Mutations in an antibody Fv designed against FMP46

The target was FMP46, a putative mitochondrial redox protein from Eremothecium, or possibly one domain of it. Its site was a largely helical surface, with E53, I56, E60, R63, T64, A67, A68, L73, S74, L77 and Q78 in helices and R112 on a strand.

Target sequence: MSLLRTLQMQPRVITVFAEHANVGAASEILGALKTASGPKCKVQVSTMFPTLEQLIYMSEINRTAVAAQVPRLSELLQKPSFSEEFSSPLAQCTQDGVWRSQGGLWVDWEKRLLGADGQSVHELLGSSTMTID

Starting Fv: VH: QVQLKESGPGLVAPSQSLSITCTVSGFSLTSYAVHWVRQPPGKGLEWLGVISSGGRTYYNSALMSRLSINRDNSKSQVFLKLNSLQTDDTAIYYCARVLNPYVLALLYWGQGTLVTVSA VL: DIQMTQSPASLSASVGETVTITCRASENVYDFLAWYQHKQGKSPQLLVYNAKNLAEGVPSRFSGSGSGTQFSLKINSLQPEDFGSYYCQHDIQYPWTFGGGTKLEIK

Binder residues carry H: for the heavy chain or L: for the light chain, and target residues have no prefix. Numbering is sequential along each chain. All structures and binding outcomes were computed, and none had experimental support.

In the first trial, the binder bearing H:N100S was predicted to stick to the target better than the starting design. Neither asparagine nor serine made steady target contact from this spot in CDR-H3, so any benefit was probably indirect, perhaps through the shape of the loop. The mutation was carried forward.

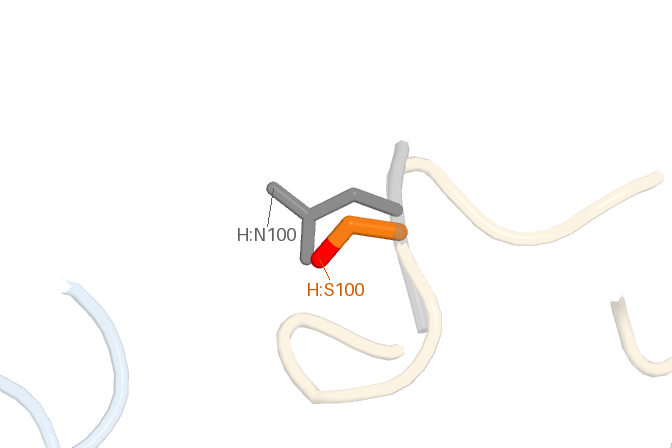
H:N100S with no target residue close enough to draw, in the close-up colours of gray for old side chains, orange for new and blue for the target. The close-ups each come from a single predicted structure, whose polar contacts are dashed; the discussion ignores those that don't recur across predictions.

The next mutation, H:S100H, greatly weakened the predicted interaction. The serine had no lasting target contact, and the histidine variant could not be placed confidently on the target. The order of serine, asparagine and histidine suggested that the loop had little room here. Serine stayed.

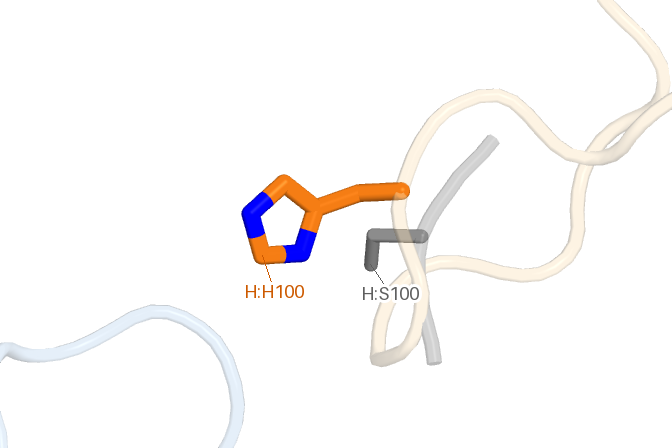
H:S100H, with no target residue near enough to be drawn.

The pairing of H:R56E with L:F32R was a heavy loser for predicted binding and gave no reliable complex. H:R56 in CDR-H2 had rested against R112 despite their like charges, while L:F32 in CDR-L1 had packed against R63, L73 and S74. Glutamate might have complemented R112, but the new arginine replaced an aromatic ring with a positive charge near R63. Their effects could not be separated, and both were dropped.

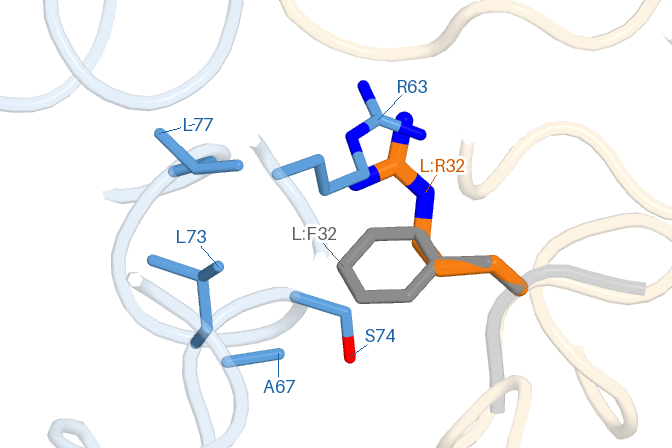
L:F32R overlaid on the earlier design's pose, with target R63, A67, L73, S74 and L77.

Calculations indicated that H:L104V strongly disfavored complex formation. The CDR-H3 leucine had lain against R63, and with valine the binding geometry became uncertain. Valine is also hydrophobic but is shorter and branches nearer the backbone, so reach or shape probably mattered. Leucine was retained.

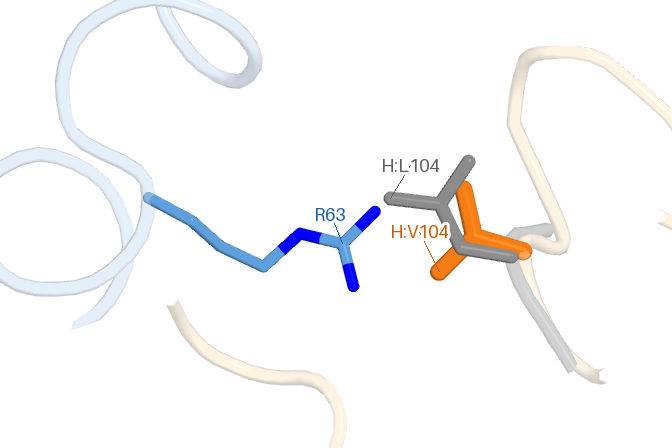
H:L104V overlaid on the earlier design's pose, beside target R63.

Predicted binding by the variant with L:D31H and L:N50S trailed far behind that of the running best. L:D31 in CDR-L1 had hydrogen-bonded to S74, and L:N50 in CDR-L2 had only grazed S74 and Q78. No dependable arrangement emerged for the variant. Loss of the aspartate's hydrogen bond was a plausible cause, though neither mutation was tested alone. Both were discarded.

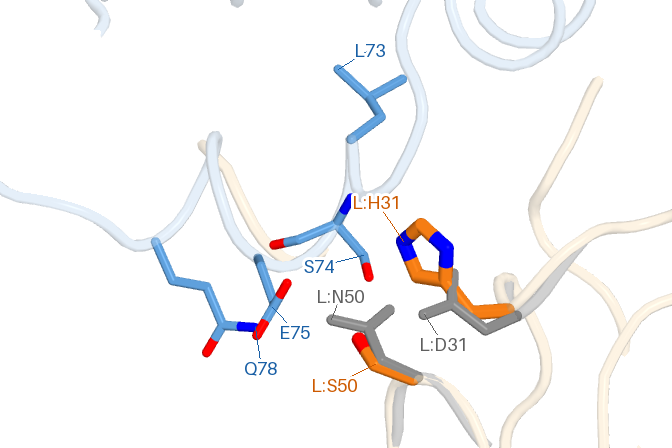
L:D31H and L:N50S overlaid on the earlier design's pose, with target L73, S74, E75 and Q78.

The binder bearing H:G54D and L:W96F was expected to hold the target far better than the running best. In CDR-H2, the glycine had made no steady contact, whereas the aspartate brushed R112 and may have offset the like charges of R112 and H:R56. In CDR-L3, neither ring at L:96 engaged the target. Such slender contact explained little of the gain, which belonged to the pair. Both were carried forward.

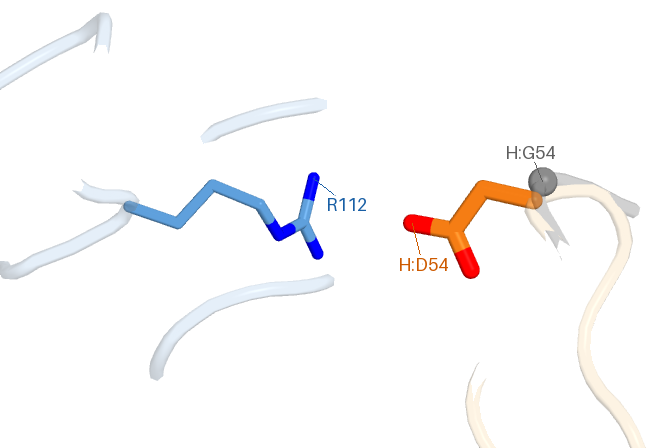
H:G54D with target R112.

L:I92Q sharply weakened the modelled interaction. The CDR-L3 isoleucine had packed against R63 and T64, and the glutamine variant had no trustworthy placement. The carbon-rich parts of those target side chains apparently suited a branched hydrophobic partner better than a flexible amide. Isoleucine stayed.

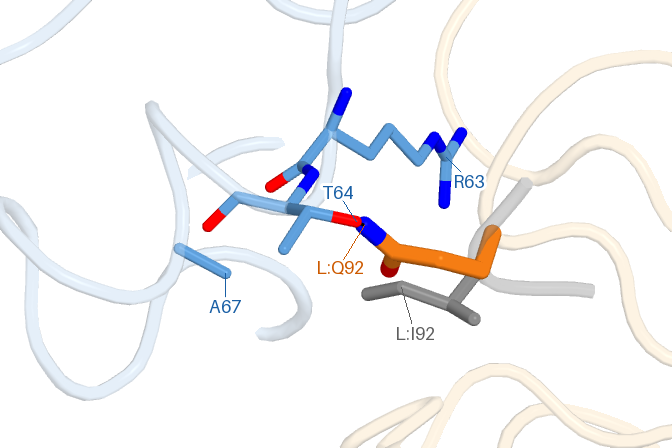
L:I92Q with target R63, T64 and A67.

L:F32E combined with L:I92Q counted as a large loss for predicted binding. The pair replaced the nonpolar side chains that had met R63, T64, L73 and S74, and no convincing complex formed in the model. Since L:I92Q had been very damaging alone, this trial showed only that glutamate at L:32 did not rescue it. Neither was kept.

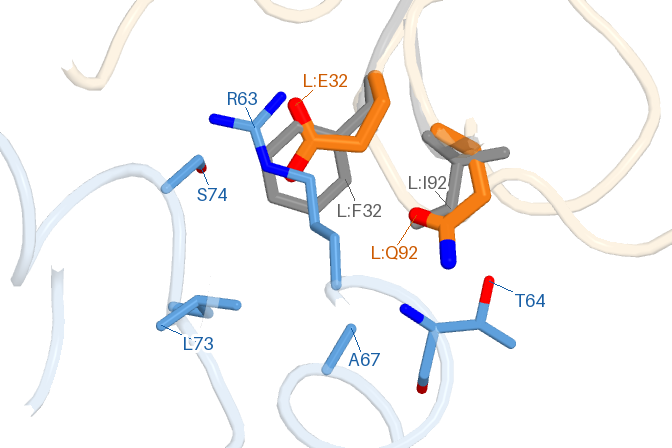
L:F32E and L:I92Q overlaid on the earlier design's pose, with target R63, T64, A67, L73 and S74.

By calculation, L:D31F with L:F32Y markedly disfavored the complex, whose geometry was left unresolved. Phenylalanine at L:31 could not reproduce the aspartate's hydrogen bond to S74, and tyrosine added a hydroxyl to the ring that had packed against R63, L73 and S74. Either could have been responsible, and the running best stood.

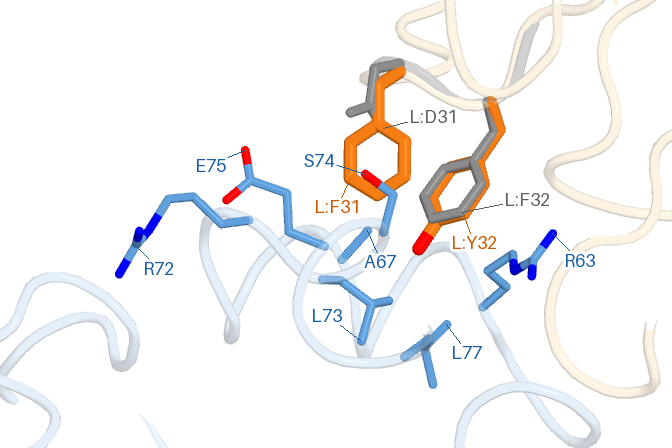
L:D31F and L:F32Y overlaid on the earlier design's pose, with target R63, A67, R72, L73, S74, E75 and L77.

Computed binding by the H:Y58H variant resembled that of the running best. Neither side chain at this CDR-H2 position touched the target consistently, which fitted its tolerance of a smaller ring. Tyrosine was retained.

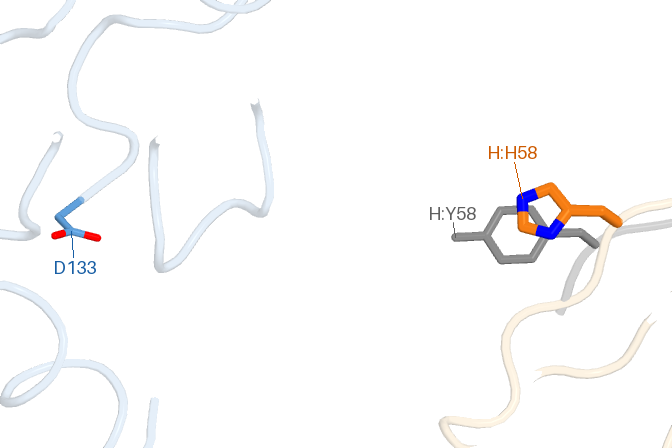
H:Y58H with target D133.

The binder carrying H:P101R and H:Y102V was predicted to bind better than the running best. In CDR-H3, the proline had only skimmed E60, whereas arginine formed salt bridges with E53 and E60 and lay against I56. Valine preserved the tyrosine's packing on I56 and L77 and its backbone hydrogen bond to R63, so that role did not require a ring. The charge pairing looked favorable, but this trial could not divide the credit. Both were carried forward.

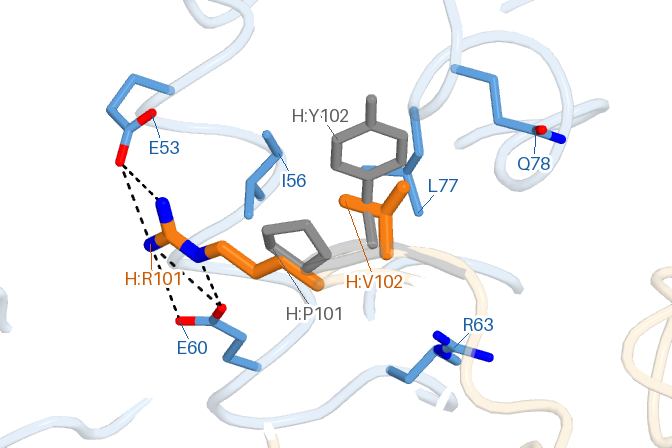
H:P101R and H:Y102V with target E53, I56, E60, R63, L77 and Q78.

Together, L:Y30W and L:N50Y weakened the predicted interaction. Tryptophan in CDR-L1 kept the tyrosine's packing on A67 and A68 and also reached T64. At L:50, where asparagine had rested on S74, tyrosine met both S74 and Q78. Broader contact thus did not mean a better fit, and both mutations were set aside.

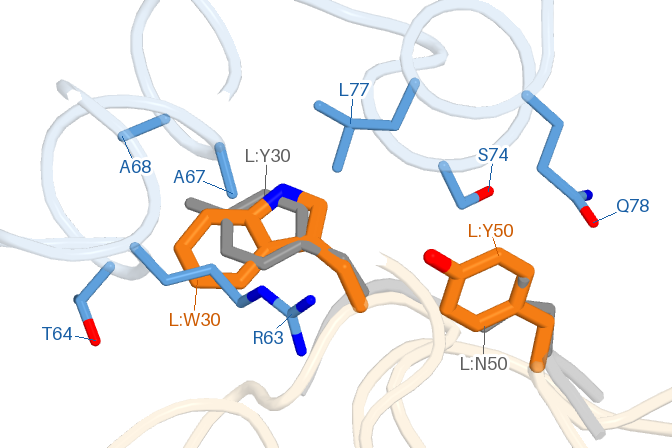
L:Y30W and L:N50Y with target R63, T64, A67, A68, S74, L77 and Q78.

H:R101S with L:Y30F was about neutral for predicted binding. Serine gave up the arginine's contacts with E53, E60 and I56, while phenylalanine covered A67 and A68 as tyrosine had. Unless the mutations offset each other, neither the salt bridges nor the tyrosine hydroxyl contributed much. The running best was unchanged.

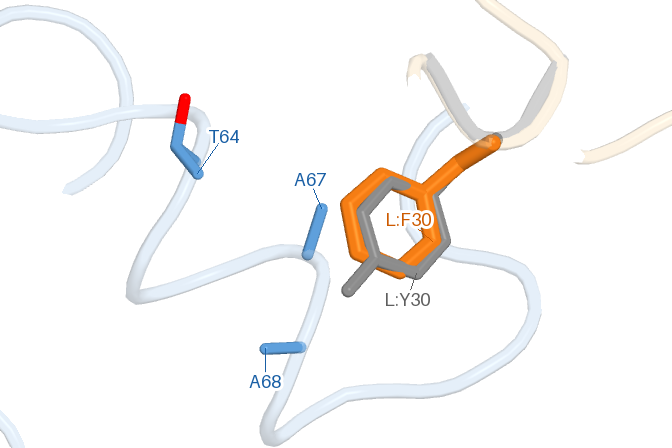
L:Y30F with target T64, A67 and A68.

The calculations indicated that H:R101Y with L:Y30E strongly disfavored complex formation and left the binder's position in doubt. Lost salt bridges were an unlikely explanation, since serine had lacked them too. A bulky ring at H:101 may have fitted poorly, or glutamate may have been ill suited to the nonpolar A67 and A68. Neither was adopted.

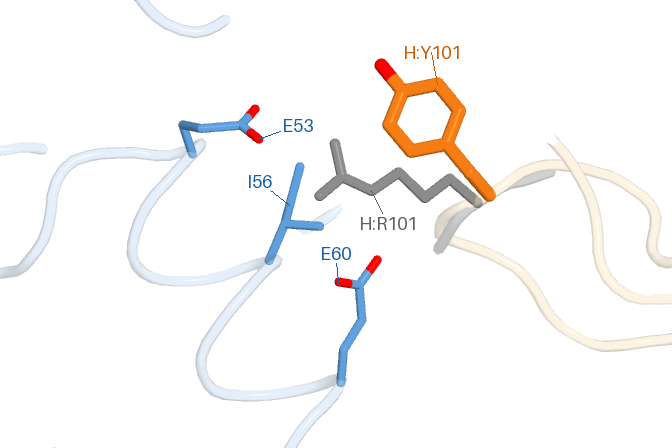
H:R101Y overlaid on the earlier design's pose, with target E53, I56 and E60.

Predicted binding by the H:R101K variant was close to that of the running best. Lysine kept the positive charge but held none of the arginine's contacts with E53, E60 and I56. This suggested that the earlier gain owed more to removing proline, or to H:Y102V, than to salt bridges. Arginine remained.

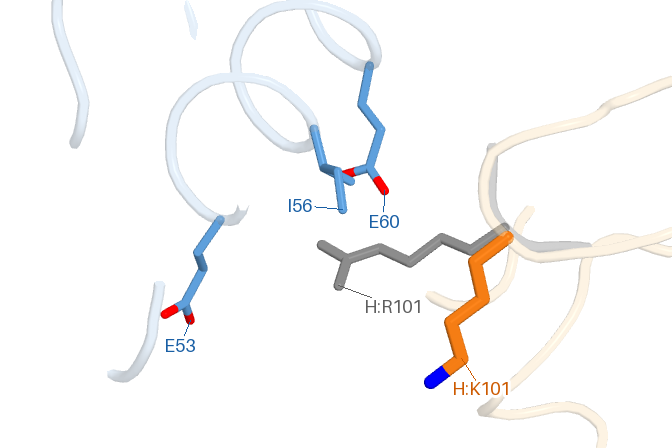
H:R101K with target E53, I56 and E60.

The binder bearing L:Y30W alone was expected to bind about as well as the running best. Tryptophan again added T64 to the packing on A67 and A68, without evident benefit, and was not kept. Its neutrality pointed to L:N50Y as the liability in the earlier pair, perhaps through crowding near S74 and Q78.

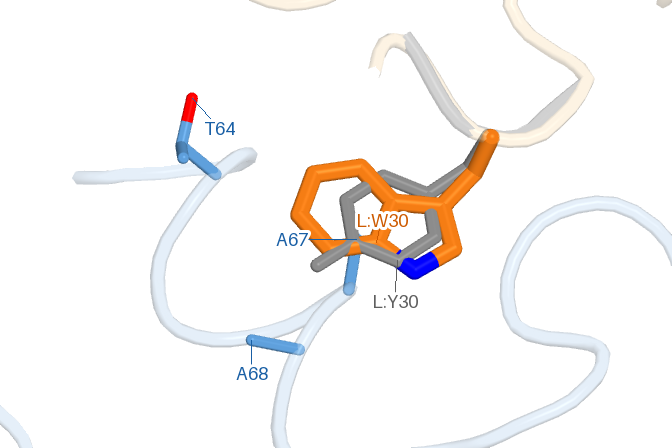
L:Y30W with target T64, A67 and A68.

The best design overall carried H:G54D, H:N100S, H:P101R, H:Y102V and L:W96F. Its modelled interface was confident, and its predicted binding far surpassed that of the start.

Final Fv: VH: QVQLKESGPGLVAPSQSLSITCTVSGFSLTSYAVHWVRQPPGKGLEWLGVISSDGRTYYNSALMSRLSINRDNSKSQVFLKLNSLQTDDTAIYYCARVLSRVVLALLYWGQGTLVTVSA VL: DIQMTQSPASLSASVGETVTITCRASENVYDFLAWYQHKQGKSPQLLVYNAKNLAEGVPSRFSGSGSGTQFSLKINSLQPEDFGSYYCQHDIQYPFTFGGGTKLEIK

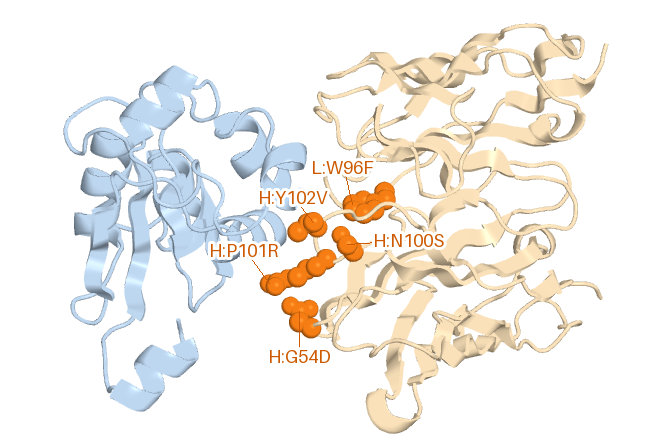
The whole final complex, with the target pale blue, the binder pale orange and side chains that differ from the start as orange spheres.

The predictions favored a binder that surrounded R63 with hydrophobic side chains. Leucine at H:104 and isoleucine at L:92 had the clearest support, and phenylalanine at L:32 and aspartate at L:31, beside S74, had support only from paired mutations. Valine sufficed at H:102 against I56 and L77, and any of the aromatic rings tried at L:30 could cover A67 and A68. L:D91 paired with R63, L:Q93 hydrogen-bonded to T64 and H:V103 packed against Q78, though these went untested. The models also preferred a small residue at H:100 and the combination of H:D54 with L:F96, while salt bridges from H:101 appeared optional. They argued against bulk at H:100 and probably L:50, a shorter side chain at H:104, glutamine at L:92 and, less certainly, charges at L:30 or L:32.